Design notes: an 80-residue minibinder against a GYD domain protein

The target was a member of the GYD domain superfamily from the Terrabacteria group, and the sequence used may be one domain of a longer protein.

Target sequence: MPYFVMLTTLTAEGRKSIMKNPGRIWEVNKEVEEMGAKILCQYALLGQYDFVNILEAANAQVIARVSSTLGARGTLVPLAMTAITMEDLIKEMQMAKAITKDFKD
Starting binder sequence: SKSKILEKILEKMLKKVENPEAAEVVRQAIEMARQGKEVEEVLKFMQENLPPEKQIVFRFTAFLIREAVEAAEKKEEENQ

Backbone model:
Amino acid sequence: MPYFVMLTTLTAEGRKSIMKNPGRIWEVNKEVEEMGAKILCQYALLGQYDFVNILEAANAQVIARVSSTLGARGTLVPLAMTAITMEDLIKEMQMAKAITKDFKD
Amino acid sequence: SKSKILEKILEKMLKKVENPEAAEVVRQAIEMARQGKEVEEVLKFMQENLPPEKQIVFRFTAFLIREAVEAAEKKEEENQ
């Protein structure tokens, strides 16, 4: 189904919460999945953002709801974007190349 | 004409589109081409209205469509 990338930045409150109870991350993951977004990959980051999640969900509305719900808590600021796999990108570009080939000859 | 060439390319594309929402956008783009809209206007419409995951792909494939339209039109002019 559709894929999404969610980048998050922890607020000061969020950092305090995780330092006191790192297991809170697993609880939030469960809540995200209960809202209909499956977490395929999750990594902690060094740099501008603190976490990245690769998500699968039925549509962008699910992701928007997850983002709004999590952001409203004041512990993180989410940034979500639509994604596709490199395999799908390559396949669709190859199809487009095949479709247009006859018009170039 | 460029718009007629674009129409033919988009009709071939429609045969391969499985996503119903994307198919509707392609059908609307075909109608725009039939009305004689400029190639760039039609491509801009598609870029802005396709489902987001298809927009990612279209950023790349629009280049191929432009090349094909230009090449096919040049060939038509040489045969005139």

The site was mostly helical on the target's side, running from Leu89 to Lys104, with Thr82 on a strand and Pro2, Ala83, Ile84 and Asp105 in loops. It offered greasy side chains (Leu89, Met93, Met95, Ile99, Phe103) alongside charged ones (Glu92, Lys97, Asp102, Lys104). The starting binder met it with helix 1 and helix 4. From helix 1, Lys8, Ile9 and Lys12 lay against the target's Phe103, and Lys12 also paired with Asp102. From helix 4, Ile56, Val57, Phe60 and Leu64 covered the greasy stretch, while Glu67 paired with Lys104.

Nothing here was measured: the structures were computed, and each effect was read by comparing a structure prediction model's scores for the interfaces. Each variant was compared with the working design, meaning the best binder so far.

1. The edits were V57W and I65A, both on helix 4. Val57 had packed against the target's Leu89 and Glu92; Ile65 had only grazed Thr100. After V57W and I65A, the binder was predicted to show a loss in affinity relative to the working design, which stayed as it was. The model gave no reliable placement for either new side chain. Tryptophan is far larger than valine and may not have fitted, though the two edits were not separated.

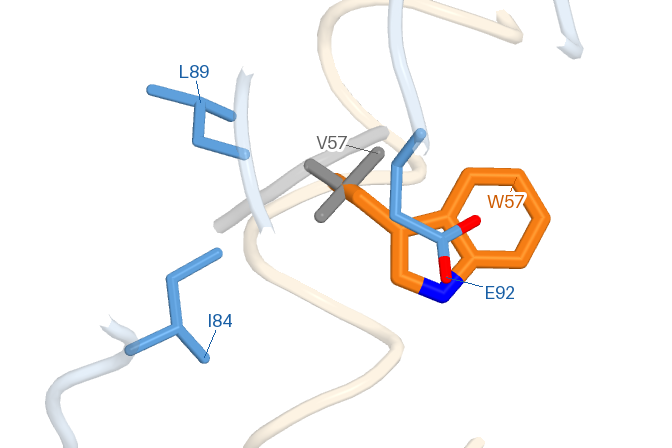
Close-up of V57W, with the old side chain in gray, the new one in orange and the target's Ile84, Leu89 and Glu92 in blue. These views use one predicted model apiece and draw its polar contacts as dashes; the discussion ignores those that don't recur across predictions.

2. The edits were I9F on helix 1 and I56L on helix 4. Ile9 had packed on the target's Phe103, and Ile56 on Thr82, Ala83 and Ile84. It was I9F with I56L that was being evaluated, and the resulting binder was predicted to be looser on the target than the working design, which was kept. Neither new side chain could be placed with confidence, so the contacts offered no explanation.

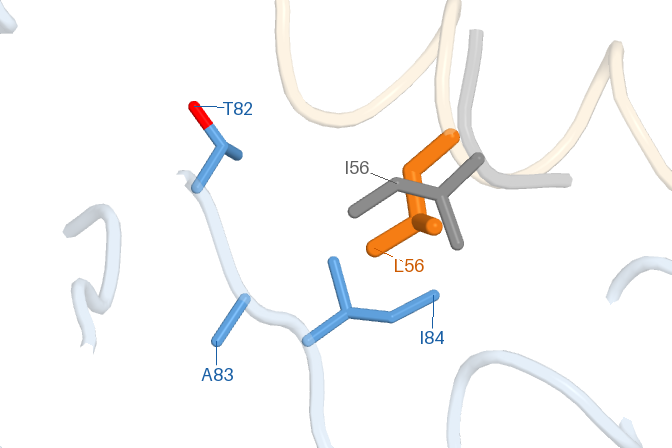
Close-up of I56L, with the target's Thr82, Ala83 and Ile84.

3. The single edit was F60Y, on helix 4, where Phe60 had packed on the target's Leu89 and Met93. Here F60Y was predicted to raise binding, and the variant became the working design. Tyr60 kept both of the old contacts. Elsewhere, the binder's Met13 now reached Ile99 and its Glu53 reached Thr82. Tyrosine keeps the aromatic ring and adds a polar group, which may suit this spot, but the direct contacts alone did not account for the gain.

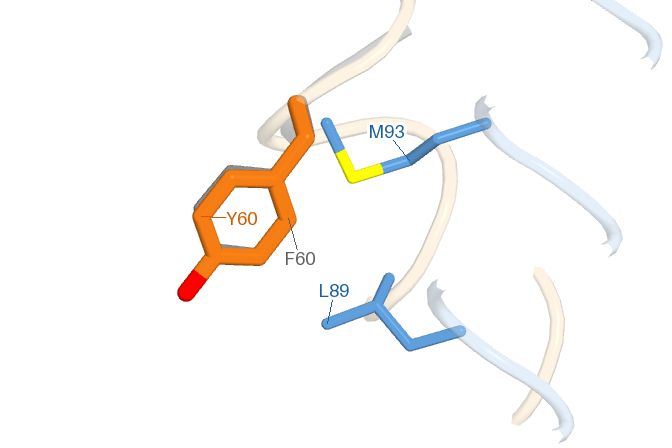
Close-up of F60Y, with the target's Leu89 and Met93.

4. The edits were E53R, E67Y and A68Q, all on helix 4. Glu53 had packed on the target's Thr82 and Ile84, Glu67 had lain against Lys104 and formed a salt bridge with it, and Ala68 had touched Thr100 and Lys104. The complex between the target and this variant was predicted to bind far less tightly than the working design, which was retained. None of the three new side chains had a trustworthy position. Losing Glu67's negative charge opposite Lys104 probably hurt, but the share of each edit is unknown.

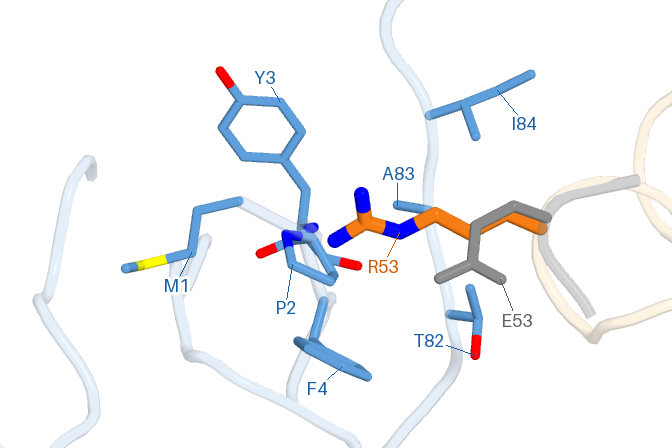
Close-up of E53R, laid onto the earlier design's pose, with the target's Met1, Pro2, Tyr3, Phe4, Thr82, Ala83 and Ile84.

5. The edits were K16A on helix 1 and L64N on helix 4. Lys16 had packed on the target's Met95, and Leu64 on Ala96 and Lys97. After K16A and L64N, the binder was predicted to show a large loss in affinity relative to the working design, which did not change. Ala16 and Asn64 made only marginal contacts. Lys12 gained a hydrogen bond to the backbone of Ile99 but left Phe103, Met13 left Ile99, and Thr61 left Met93. Two smaller side chains, one of them polar, likely gave up greasy contact.

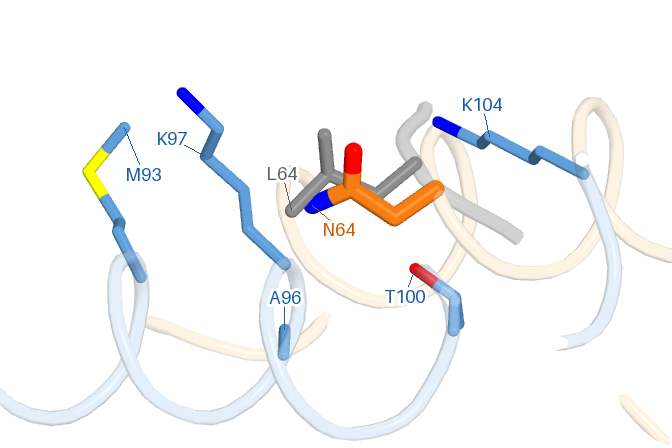
Close-up of L64N, with the target's Met93, Ala96, Lys97, Thr100 and Lys104.

6. The edits were M13F and K16H on helix 1 and T61V on helix 4. Met13 had packed on the target's Ile99, Lys16 on Met95, and Thr61 on Met93 and Ala96. It was this trio that was being evaluated, and the resulting binder was predicted to be tighter on the target than the working design, whose place it took. Phe13 now covered Ala96, Ile99 and Thr100; His16 held Met95 and added Ile99; Val61 kept only Ala96. The larger aromatic at 13 plausibly helped, though the edits came together.

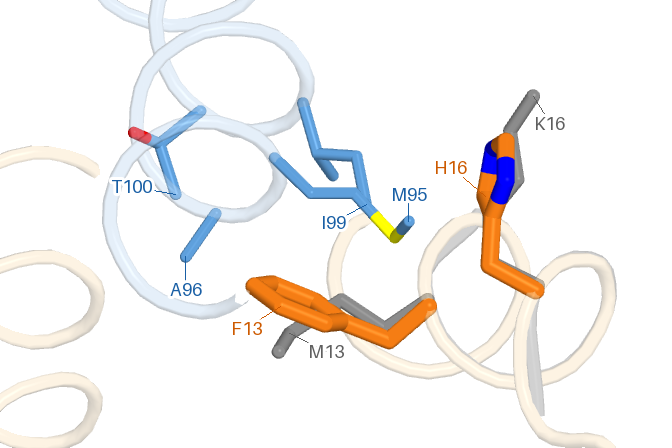
Close-up of M13F and K16H, with the target's Met95, Ala96, Ile99 and Thr100.

7. The edits were F13M, H16E and V61T, which restored the earlier residues at 13 and 61 and put a new one at 16. Before them, Phe13 had covered the target's Ala96, Ile99 and Thr100, His16 had touched Met95 and Ile99, and Val61 had touched Ala96. Here F13M, H16E and V61T were together predicted to lower binding, and the working design stood. Met13 kept only Ile99 and Glu16 only Met95, while Thr61 regained Met93. The narrower reach of Met13 may explain part of the loss.

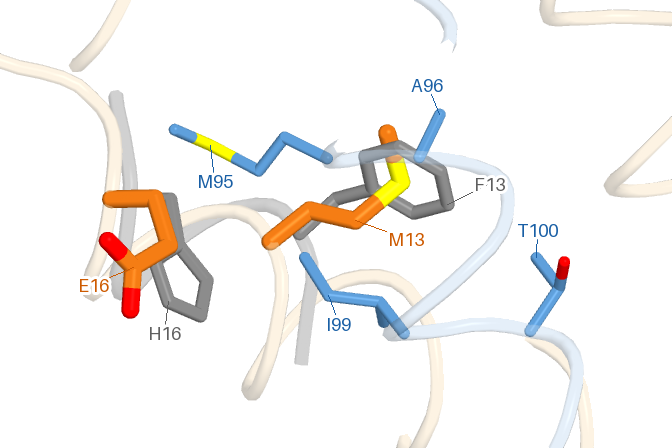
Close-up of F13M and H16E, with the target's Met95, Ala96, Ile99 and Thr100.

8. The edits were I9V and F13R, both on helix 1. Ile9 had packed on the target's Phe103, and Phe13 on Ala96, Ile99 and Thr100. The complex between the target and the I9V, F13R variant was predicted to bind far less tightly than the working design, which was kept. Val9 still met Phe103, but Arg13 only skimmed Ala96 and Ile99. A charged side chain probably made a poor substitute for an aromatic one here.

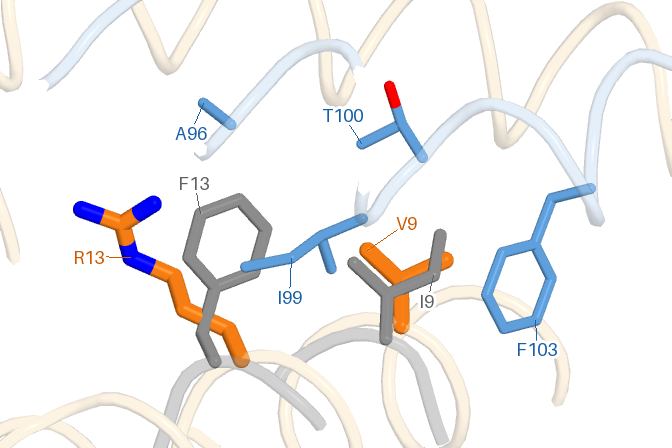
Close-up of F13R and I9V, with the target's Ala96, Ile99, Thr100 and Phe103.

9. The single edit was I9L, on helix 1, at the residue facing the target's Phe103. After I9L, the binder was predicted to show rough parity in affinity with the working design, which was left in place. Leu9 held Phe103 and added Thr100, and Ile5 also reached Phe103. Against that, the salt bridges from Lys12 to Asp102 and from Glu67 to Lys104 disappeared, and Lys75 exchanged its packing on Asp105 for a hydrogen bond to the backbone of Lys104. Leucine and isoleucine are alike in size and greasiness, which fits the small net effect.

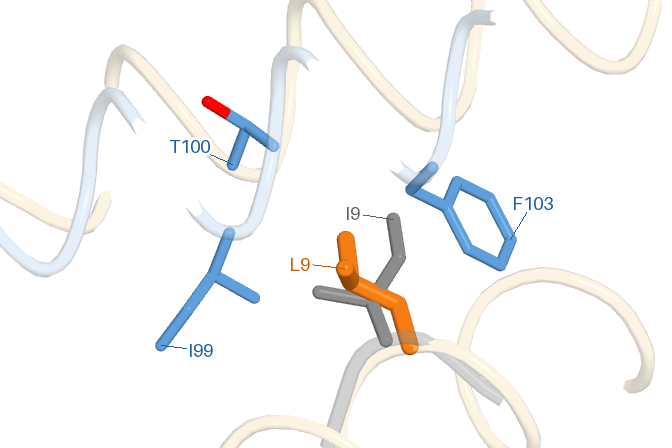
Close-up of I9L, with the target's Ile99, Thr100 and Phe103.

10. The edits were E53V, E67W and A68D, all on helix 4. Glu53 had packed on the target's Thr82 and Ile84, Glu67 had packed on and paired with Lys104, and Ala68 had packed on Thr100. It was these three edits that were being evaluated, and the resulting binder was predicted to be far looser on the target than the working design, which remained. No new side chain settled into a dependable position. As in variant 4, an uncharged aromatic at 67 could not replace the salt bridge, a likely but unisolated cost.

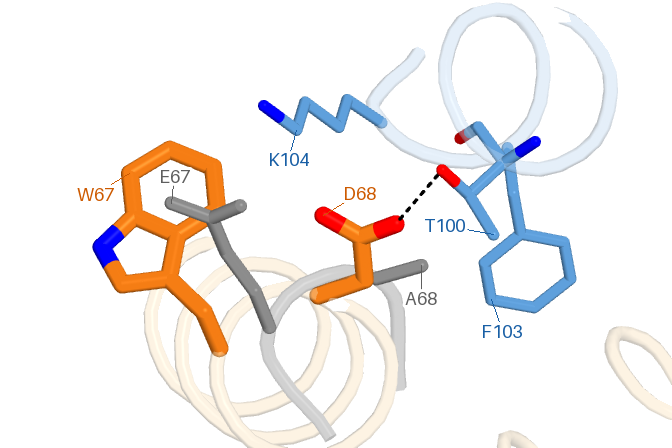
Close-up of A68D and E67W, with the target's Thr100, Phe103 and Lys104.

11. The single edit was K54Q, on helix 4, where Lys54 had formed a salt bridge with the target's Glu92. Here K54Q was predicted to keep binding about steady, and the working design was not replaced. Gln54 made no lasting contact with the target. The lost charge pair therefore seems to have contributed little to the predicted affinity.

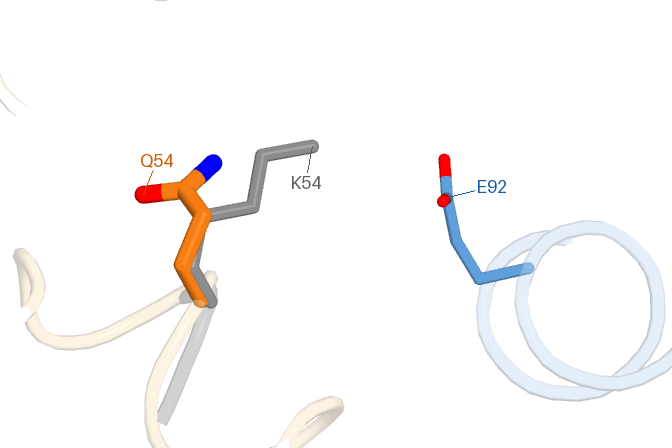
Close-up of K54Q, with the target's Glu92.

12. The edits were H16L on helix 1 and L64V on helix 4. His16 had packed on the target's Met95 and Ile99, and Leu64 on Ala96 and Lys97. The complex between the target and the H16L, L64V variant was predicted to bind less tightly than the working design, which carried on. Leu16 kept both contacts, and Val64 kept its two and added Thr100, so the contacts did not explain the loss.

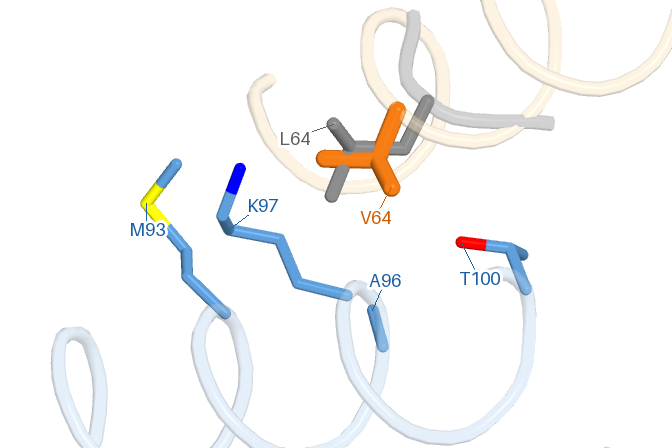
Close-up of L64V, made together with H16L, with the target's Met93, Ala96, Lys97 and Thr100.

13. The edits were K12R on helix 1 with V57L and L64V on helix 4. Lys12 had packed on the target's Ile99 and paired with Asp102, Val57 had touched Glu92, and Leu64 had touched Ala96 and Lys97. After K12R, V57L and L64V, the binder was predicted to show a large loss in affinity relative to the working design, which was kept. All three new residues held the old contacts, and Arg12 and Leu57 added more. However, Phe13 gave up Ala96 and Thr100 for Met95, and His16 lost Ile99. That disturbance of Phe13 may have outweighed the gains.

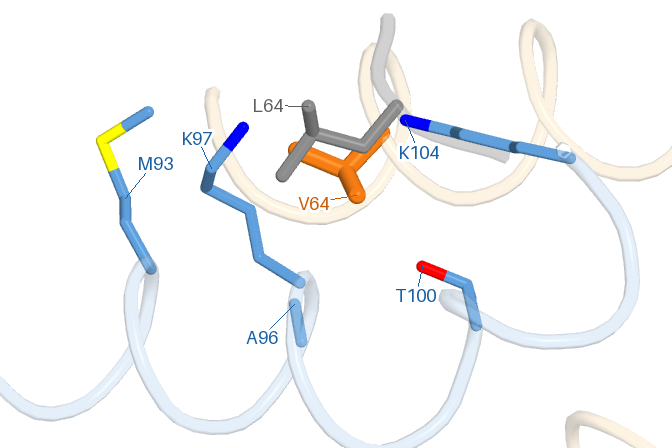
Close-up of L64V, made together with K12R and V57L, with the target's Met93, Ala96, Lys97, Thr100 and Lys104.

14. The edits were K8V on helix 1 and E67Q on helix 4. Lys8 had packed on the target's Phe103, and Glu67 had packed on and paired with Lys104. It was K8V with E67Q that was being evaluated, and the resulting binder was predicted to be far looser on the target than the working design, which stayed. Val8 still met Phe103, and Gln67 formed a hydrogen bond to Lys104. Glutamine has no charge, so the salt bridge was gone, a probable part of the cost.

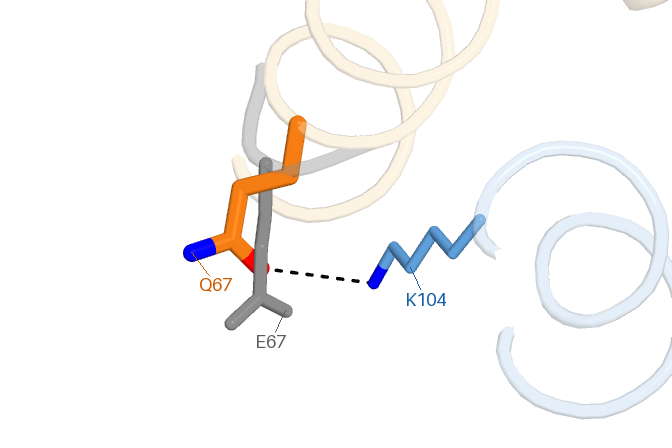
Close-up of E67Q, with the target's Lys104.

15. The edits were L64T and A72L, both on helix 4. Leu64 had packed on the target's Ala96 and Lys97, while Ala72 had only brushed Phe103. Here L64T and A72L were together predicted to lower binding by a large margin, and the working design was retained. Thr64 kept its contacts and added Thr100, and Leu72 packed properly on Phe103. Nearby, though, Glu67 lost its salt bridge with Lys104, Ala71 lost its contact with the same residue, and Lys75 moved from Asp105 to the backbone of Lys104. The lost charge pair may have mattered most.

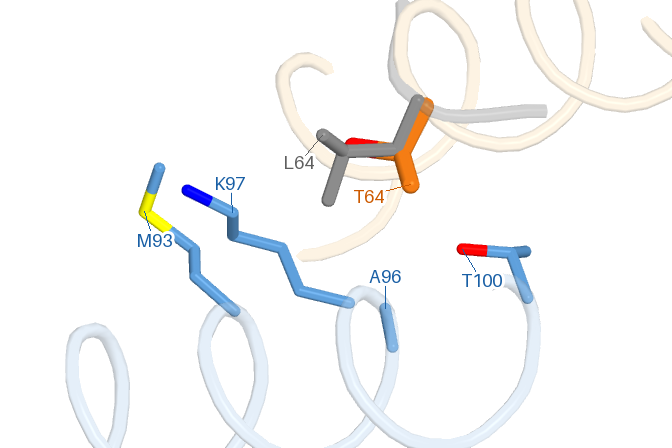
Close-up of L64T, with the target's Met93, Ala96, Lys97 and Thr100.

16. The edits were K8R on helix 1 and L64Y on helix 4. Lys8 had packed on the target's Phe103, and Leu64 on Ala96 and Lys97. The complex between the target and the K8R, L64Y variant was predicted to bind more tightly than the working design, and it became the new one. Arg8 kept Phe103, Tyr64 spread over Met93, Ala96, Lys97 and Thr100, and Lys12 gained a hydrogen bond to the backbone of Ile99. The larger, aromatic Tyr64 probably helped, although K8R was not tested apart.

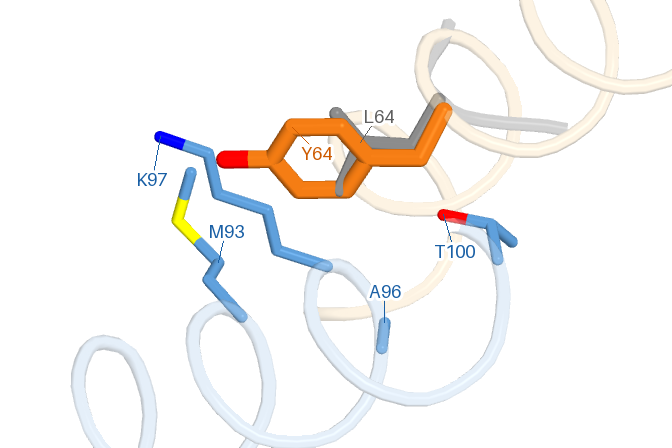
Close-up of L64Y, with the target's Met93, Ala96, Lys97 and Thr100.

17. The edits were I9F on helix 1 and A71S on helix 4. Ile9 had packed on the target's Phe103, and Ala71 on Lys104. After I9F and A71S, the binder was predicted to show a loss in affinity relative to the working design, which was unchanged. Phe9 touched Ile99, Thr100 and Phe103, but Ser71 made only slight contact. Phe13 lost Ala96 and Thr100, and Lys12 lost its hydrogen bond to Ile99. The bulkier Phe9 may have displaced these neighbors.

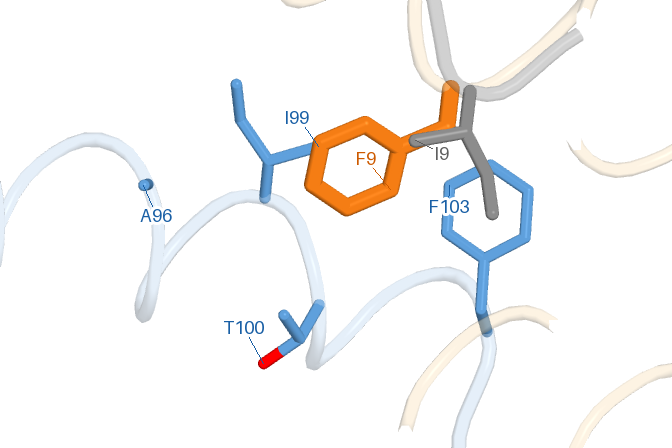
Close-up of I9F, with the target's Ala96, Ile99, Thr100 and Phe103.

18. The edits were I9L and F13P, both on helix 1. Ile9 had packed on the target's Phe103, and Phe13 on Ala96, Ile99 and Thr100. It was I9L with F13P that was being evaluated, and the resulting binder was predicted to be far looser on the target than the working design, which was kept. Leu9 held Phe103 and added Thr100, but Pro13 had no stable contact, and the salt bridges of Lys12 and Glu67 were lost. Since I9L alone had changed little in variant 9, F13P was the likelier culprit: proline lacks the large aromatic ring.

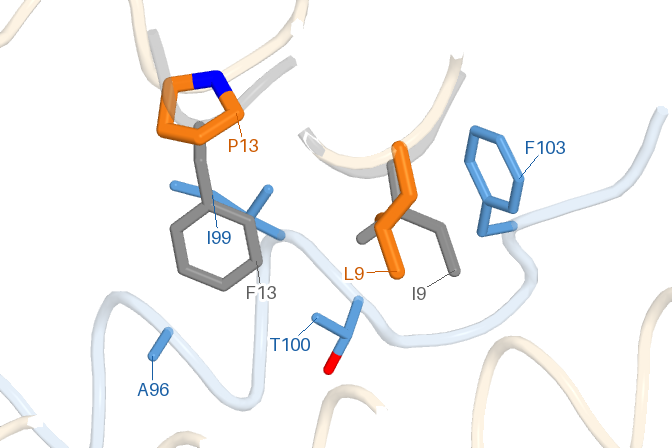
Close-up of I9L and F13P, with the target's Ala96, Ile99, Thr100 and Phe103.

The best design overall was variant 16, predicted to bind far more tightly than the starting binder. It carried K8R, M13F, K16H, F60Y, T61V and L64Y.

Final binder sequence: SKSKILERILEKFLKHVENPEAAEVVRQAIEMARQGKEVEEVLKFMQENLPPEKQIVFRYVAFYIREAVEAAEKKEEENQ

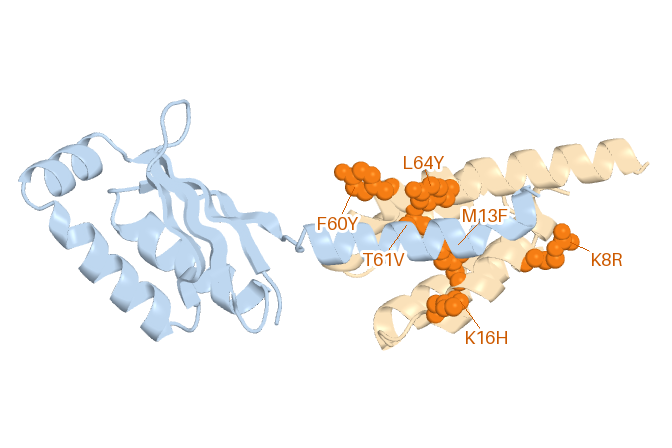
The whole final complex, with the target in pale blue, the binder in pale orange and the side chains that differ from the start as orange spheres.

What this target wants from a binder, as far as the predictions show, is two helices that lay aromatic and greasy side chains over Met93, Ala96, Ile99, Thr100 and Phe103, with well-placed charges at the edges.

The predictions favor tyrosine at 60, the one gain that came from a single edit. They also favor a large aromatic at 13, where arginine and proline accompanied large losses, and tyrosine at 64, where asparagine, valine and threonine all sat in weaker variants. Those edits always had company, so their own shares remain uncertain.

Position 9 suits a mid-sized greasy residue. Leucine matched isoleucine, whereas phenylalanine appeared in two weaker variants, each time with another edit.

Glutamate at 67 looks worth keeping opposite the target's Lys104: tyrosine, tryptophan and glutamine each came with a large predicted loss, again never alone. Lysine at 12, facing Asp102 and Ile99, also looks sound, and arginine there was tried only in a weaker combination. By contrast, the charge pair between Lys54 and Glu92 appears dispensable.

The things to avoid are polar or small replacements at 64, charge or proline at 13, and the loss of the negative charge at 67. New contacts are no guarantee either: several variants gained some and were still predicted to bind less tightly, often as contacts elsewhere were lost.